User: The target is a CpXC domain-containing protein from unclassified Muribaculaceae.

Target sequence: MIPGPANILSCPFCGSEKEVMSLVSGNTFGGTVWSDTRREYPMLPEVSPIQQCPHCKKYYFIEQAKREYSKDPESEMRSFMKLGNLSFQELKEAINQMESLSLSKMQRWILNHQYFMAYNDAFRRQTETVAFPPSEEDEAFYQQVIEELLDGIDQSSDYELFHAELLRETGRFEEAKEVLSHHKNEEDRWVVDAMLRHINDEDTLPFLLIKEGEVVG

Starting minibinder: DDELVERFVERIIESVEYFLENYAPDPDDPDYDPETTAEYIKEIIDVGLMENGFMILVISGGDRIVREYEETGKLDFEKLREYLRRVMRR

Here is the predicted structure of the unmutated complex.
Amino acid sequence: MIPGPANILSCPFCGSEKEVMSLVSGNTFGGTVWSDTRREYPMLPEVSPIQQCPHCKKYYFIEQAKREYSKDPESEMRSFMKLGNLSFQELKEAINQMESLSLSKMQRWILNHQYFMAYNDAFRRQTETVAFPPSEEDEAFYQQVIEELLDGIDQSSDYELFHAELLRETGRFEEAKEVLSHHKNEEDRWVVDAMLRHINDEDTLPFLLIKEGEVVG
Amino acid sequence: DDELVERFVERIIESVEYFLENYAPDPDDPDYDPETTAEYIKEIIDVGLMENGFMILVISGGDRIVREYEETGKLDFEKLREYLRRVMRR
């Protein structure tokens, strides 16, 4: 991985600046892929499409912030940091904040998708002493997010597996099987078979498809 | 949303073009490995989708476009644009 000069993001609300990494090259070697689309790449920094201003604490889309390359010759080394993923609690705050600001349908879908993966991150990090789901209120909001994601899917074949995953995670197993029956891409058959096994087990939790570069689903 | 989709699409296209122009070996180069080069192109596409908030579970979604590059040494940018638009419009 080769960092470039930092980008300076200006908060669209208060103008406060922060540095974020720019990347010259990276790779996805040894990646882990989950059924809910979550990918974990050890050789690639994570840059979230949703940012929080460090001063005013408001959330914004990274694409709406003014960006300039840093002129500081030391910024390449300093900017080597991961922005990290927002928690599902932080993403709920972002969703609530941005509803008052007139979101586009696309922006709403991006937020909901980020929330969906972040909620499942709580499952992925649970231990014997940390219960899942986090709370009845959090689970209810998660279910609402899934319904909104489902409403946002056109009938594109590119989204058939994700459509089935959303149905599986909400316990709509017969509907998930119906969606999967239409997926014709032979190269994805192993994913369909893995999803069918988890449907047959009535498993509603995200599961691994690829672990550290190896198919396991 | 049409303007935002086109911005995201062109940003990914520019990243692929930049890689091909500055890092990928020429197909006539003794260092040229079409499978490895195709894998990097796919990674740039998938990373671009992920960073813009569009992760699809169809891991093979762009594979046909990338496989054409692997086989011919040429990437069909119009097919790539159409694929990216389709993914982002859902």
């Amino acid at each position: 991985m080769i960092p470039g000069p930092a980008n300076i993001l200006s908060c669209p609300f208060c103008g406060s600046e922060k540095e974020v990494m720019s990347l010259v090259s990276g790779n996805t070697f040894g990646g882990t892929v989950w059924s809910d689309t979550r990918r974990e790449y050890p050789m690639l920094p994570e840059v979230s499409p949703i940012q929080q201003c460090p001063h005013c604490k408001k959330y914004y889309f990274i694409e709406q912030a003014k960006r300039e390359y840093s002129k500081d010759p030391e910024s390449e080394m300093r900017s080597f940091m991961k922005l990290g993923n927002l928690s599902f609690q932080e993403l709920k705050e972002a969703i609530n904040q941005m509803e008052s600001l007139s979101l586009s349908k696309m922006q709403r879908w991006i937020l909901n998708h980020q929330y969906f993966m972040a909620y499942n991150d709580a499952f992925r990090r649970q231990t014997e002493t940390v219960a899942f789901p986090p709370s009845e209120e959090d689970e209810a909001f998660y279910q609402q997010v899934i319904e909104e994601l489902l409403d946002g899917i056109d009938q594109s074949s590119d989204y058939e597996l994700f459509h089935a995953e959303l149905l599986r995670e909400t316990g709509r197993f017969e509907e998930a099987k119906e969606v999967l029956s239409h997926h014709k891409n032979e190269e994805d058959r192993w994913v369909v078979d893995a999803m069918l096994r988890h449907i047959n087990d009535e498993d509603t939790l995200p599961f691994l498809l690829i672990k550290e570069g190896e198919v396991v689903g | 949303d049409d303007e935002l989709v086109e911005r995201f699409v062109e940003r990914i296209i520019e990243s692929v073009e930049y890689f091909l122009e500055n890092y990928a070996p020429d197909p006539d180069d003794p260092d040229y490995d079409p499978e490895t080069t195709a894998e990097y192109i796919k990674e740039i596409i998938d990373v671009g989708l992920m960073e813009n908030g569009f992760m699809i579970l169809v891991i093979s979604g762009g594979d046909r476009i990338v496989r054409e590059y692997e086989e011919t040494g040429k990437l069909d940018f119009e097919k790539l644009r159409e694929y990216l638009r389709r993914v982002m419009r859902r």

All structures and binding effects here are computed, not measured.

The first mutant combines Y23S, R67T and V87M. Binder Y23 grazes target V24, R67 forms a salt bridge with target E187, and V87's backbone hydrogen-bonds to target Y159. Keep, cut or indifferent?

Advisor: Cut; predicted binding worsens. The mutant has no reliable pose, so no swap can be singled out.

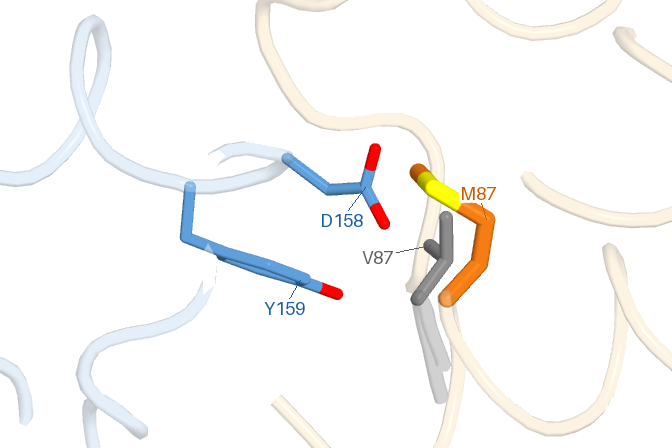
V87M beside target D158 and Y159, with the old side chain gray, the new orange and the target blue. Throughout, dashed lines are the polar contacts of just the one model drawn; the description keeps to bonds found in a majority of the models.

User: Loop residue F54 rests against target M106 and I110. Which way does F54V move binding?

Advisor: Neither way, by prediction. Valine only brushes target M106 and Y159, while binder F8 picks up target I110, perhaps compensating.

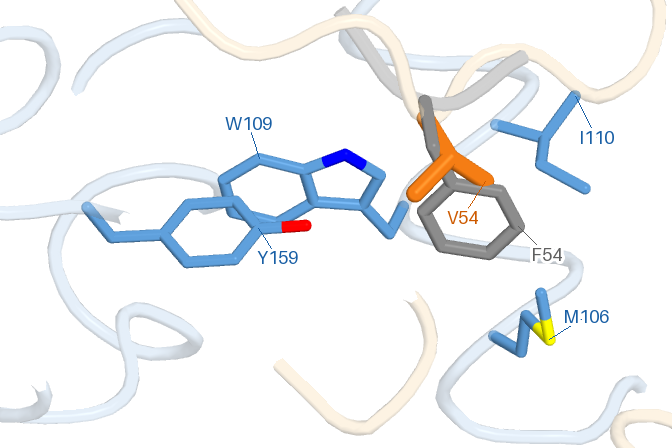
F54V with target M106, W109, I110 and Y159.

User: Binder D1 hydrogen-bonds to target S104 and M106, R11 pairs with target E63, and M50 lies against target Y41. Is D1F with R11Q and M50Q better, worse or the same?

Advisor: Far worse in the prediction, with no dependable pose. Each swap alters a contact residue, and their effects can't be separated.

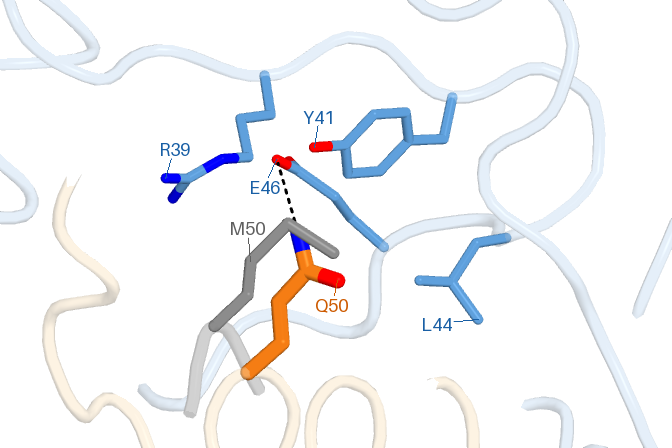
M50Q with target R39, Y41, L44 and E46.

User: Does R67P, at the helix 3 residue that pairs with target E187, affect binding?

Advisor: It seems to: predicted binding weakens. The salt bridge goes, as do some contacts from binder L57, V58 and S60. Losing the charge may matter, and proline may also distort the helix.

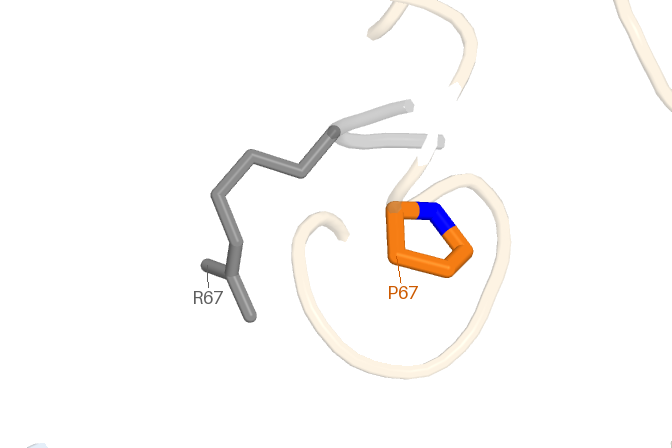
R67P, with the old binder laid onto the new pose and no target residue near enough to draw.

User: Y23, in helix 1, just reaches target V24. Is Y23I affinity-enhancing, reducing or neutral?

Advisor: Predicted to be neutral. Isoleucine makes no lasting target contact, and the tyrosine probably contributed little.

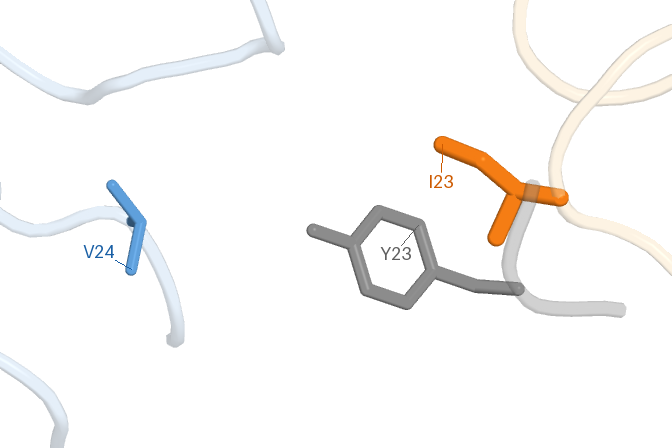
Y23I with target V24.

User: V47, in helix 2, sits against target L44. What is the net effect of V47I?

Advisor: A predicted gain, making this the current lead. Isoleucine keeps the L44 contact, and binder Y18 now meets target V24. The extra carbon may fill this hydrophobic spot more snugly.

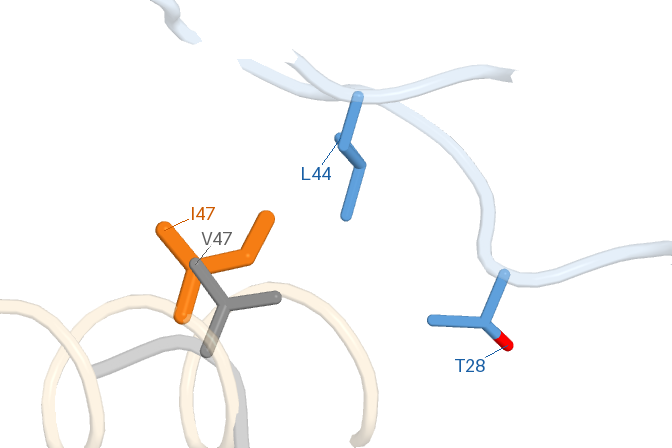
V47I with target T28 and L44.

User: The binder's terminal R90 leans on target W109 and Y159 and hydrogen-bonds to the backbones of G152 and D154. Your call on R90F?

Advisor: Indifferent; predicted binding is flat, so R90 stays. Phenylalanine retains both aromatic neighbours and makes a backbone hydrogen bond to target K105 instead. Packing seems to matter more here than charge.

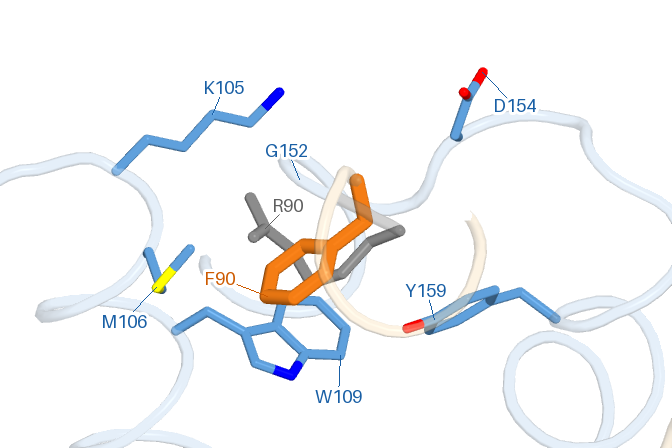
R90F with target K105, M106, W109, G152, D154 and Y159.

User: Back to F54, beside target M106 and I110. Which direction for F54D?

Advisor: Sharply downward in the prediction, with no trustworthy pose. Since valine is tolerated, the likely problem is forcing a charge against a greasy patch.

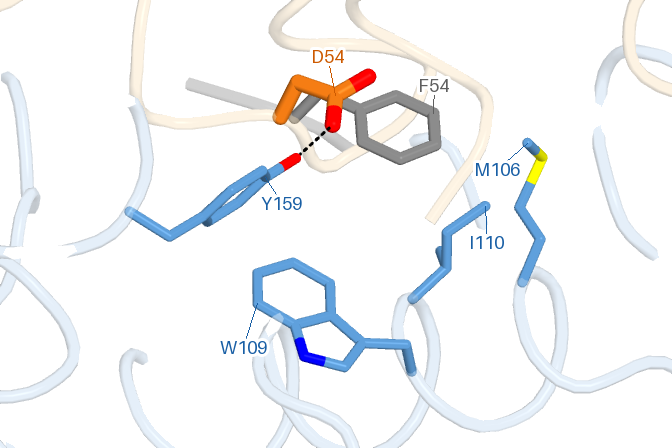
F54D with target M106, W109, I110 and Y159.

User: Binder L4 touches target E63 and M106, E51 skims target V47, S48 and P49, and Y69 has no stable contact. How does L4E with E51L and Y69F compare with the current lead?

Advisor: Worse, as modelled. E4 touches target M106 and hydrogen-bonds to S104, while binder D1 loses both partners. L51 meets target V47, and F69 stays clear. This mutant alone can't show which swap is responsible.

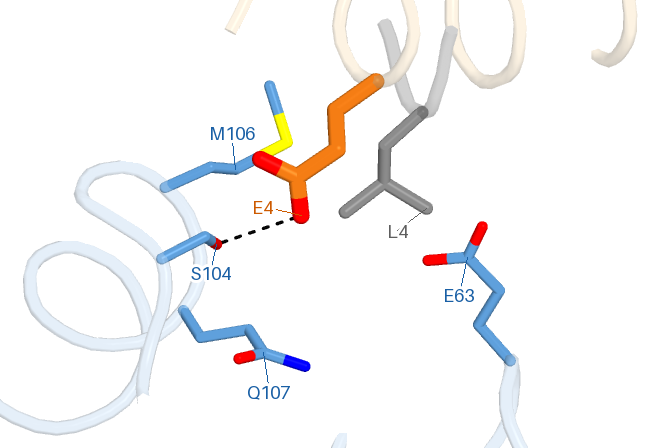
L4E with target E63, S104, M106 and Q107.

User: Does L4A, trimming that same neighbour of target E63 and M106, affect binding?

Advisor: It doesn't appear to in the prediction, so L4 stays. Alanine still reaches M106. Binder D1 again lets go, suggesting that its contacts are dispensable.

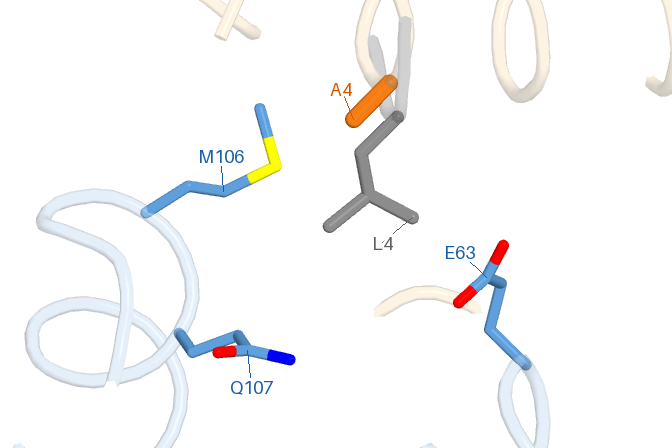
L4A with target E63, M106 and Q107.

User: Loop residue M55 lies against target R39. How would you categorise M55Y?

Advisor: Affinity-enhancing, by prediction, and it joins V47I in the current lead. Tyrosine reaches target H113 and M117, while binder M50 takes over R39. Engaging that target helix may explain the gain.

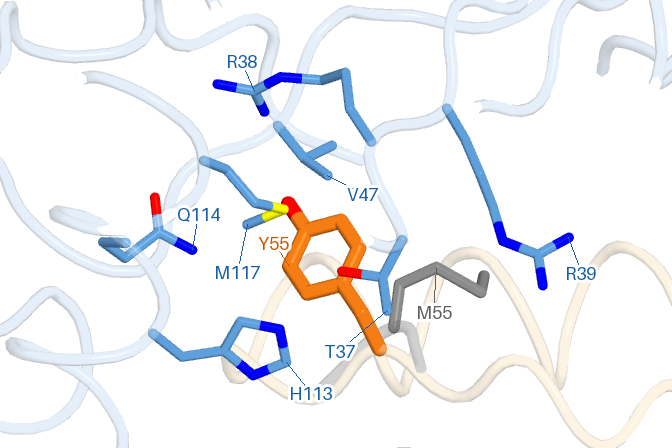
M55Y with target T37, R39, H113, Q114 and M117 among its neighbours.

User: With Y55 against target H113 and M117, what is the net effect of Y55Q?

Advisor: No net effect is predicted, and Y55 stays. Glutamine loses H113 but keeps M117, so reaching M117 may count for more than having a ring.

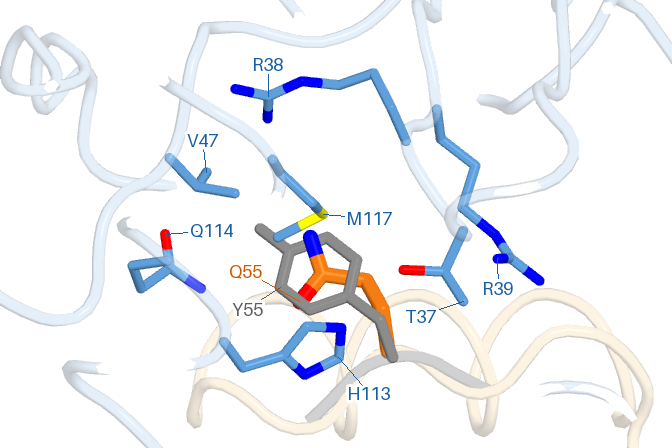
Y55Q with target T37, R39, H113, Q114 and M117 among its neighbours.

User: E51, in helix 2, now rests on target V47. Keep or cut E51L alone, or is it indifferent?

Advisor: Cut; predicted binding worsens. Leucine only grazes target P45 and P49, and binder E14 and Y18 lose target R78 and M77 respectively. The binder may sit differently, and this swap could account for the drop seen alongside L4E and Y69F.

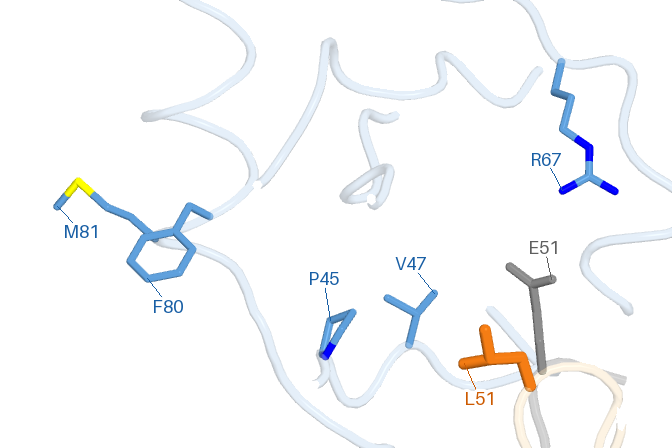
E51L with target P45, V47, R67, F80 and M81.

User: Loop residue L57 nestles among target S35, T37, L161 and L209. Which way does L57N go?

Advisor: Steeply downward, as computed. Asparagine gives up all that packing, making just a backbone hydrogen bond to target R39, and binder E14 and Y18 lose target R78. A polar amide probably suits this leucine-lined pocket poorly.

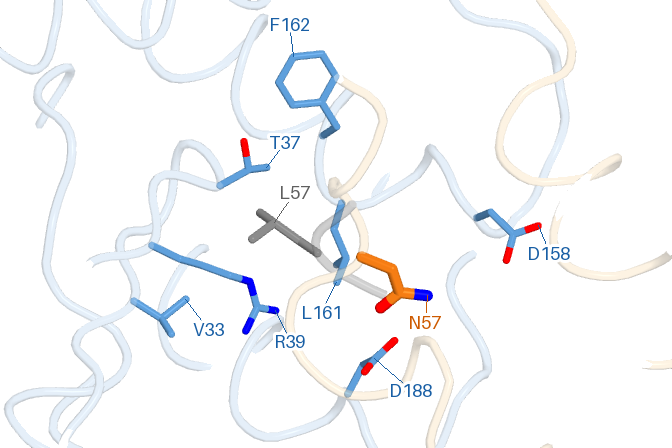
L57N with target V33, T37, R39, L161 and F162 among its neighbours.

User: Binder F8 contacts target E63 and M106, E43 touches target N27 and hydrogen-bonds to T28, and G48 is just within reach of target F80. Is F8Y with E43D and G48L better, worse or the same?

Advisor: Better, by prediction, and all three enter the current lead. Y8 adds target I110, D43 keeps the T28 hydrogen bonds, and L48 still only brushes F80. Binder S15 and F19 gain target R78. Broader packing may help, but no single swap can take the credit.

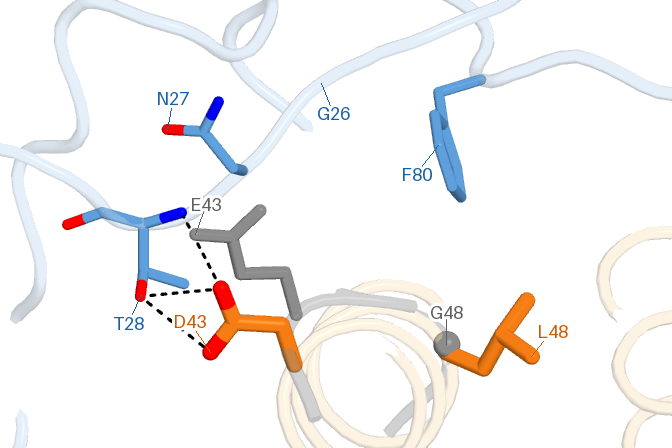
E43D and G48L with target G26, N27, T28 and F80.

User: Y8, in helix 1, covers target E63, M106 and I110. Does Y8S affect binding?

Advisor: It seems to: predicted binding weakens. Serine scarcely reaches E63 and M106, and binder I59 loses target W190. The patch probably needs a large side chain.

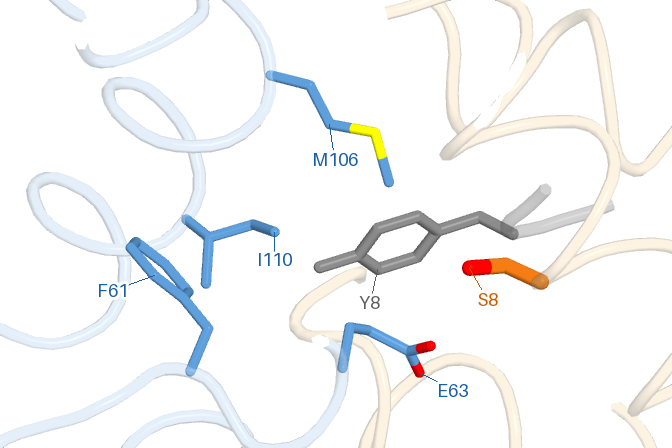
Y8S with target F61, E63, M106 and I110.

User: Which design comes out best, and what does this target want?

Advisor: The best carries F8Y, E43D, V47I, G48L and M55Y. It has a confidently modelled interface and is predicted to bind far better than the start.

Final sequence: DDELVERYVERIIESVEYFLENYAPDPDDPDYDPETTAEYIKDIIDILLMENGFYILVISGGDRIVREYEETGKLDFEKLREYLRRVMRR

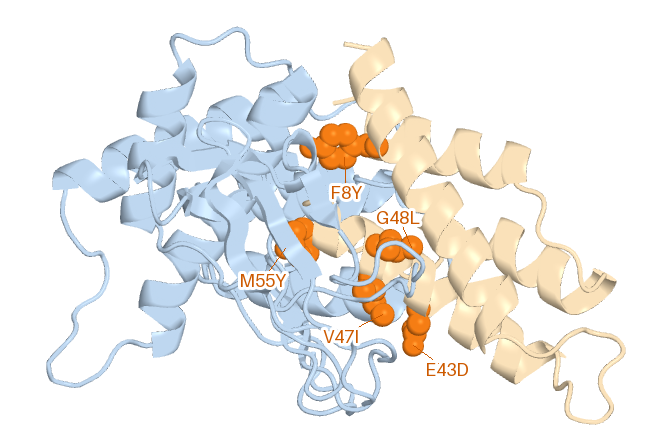
The final complex, target pale blue and binder pale orange, with changed side chains as orange spheres.

The predictions favor a hydrophobic binder loop, with leucine at 57 against target L161 and L209, and a nonpolar residue at 54 near target M106. Binder position 55 does well with tyrosine or glutamine reaching target M117. They also favor an aromatic ring at 8 over target M106 and I110, isoleucine at 47 against target L44, and glutamate at 51.

Around these, the modelled polar contacts include binder D43 with target T28, and E14 and S15 with target R78, though none is tested alone. Binder positions 4, 23 and 90 look more forgiving.

On these predictions, avoid a negative charge at 54, a polar residue at 57, a small one at 8, leucine at 51 and proline at 67.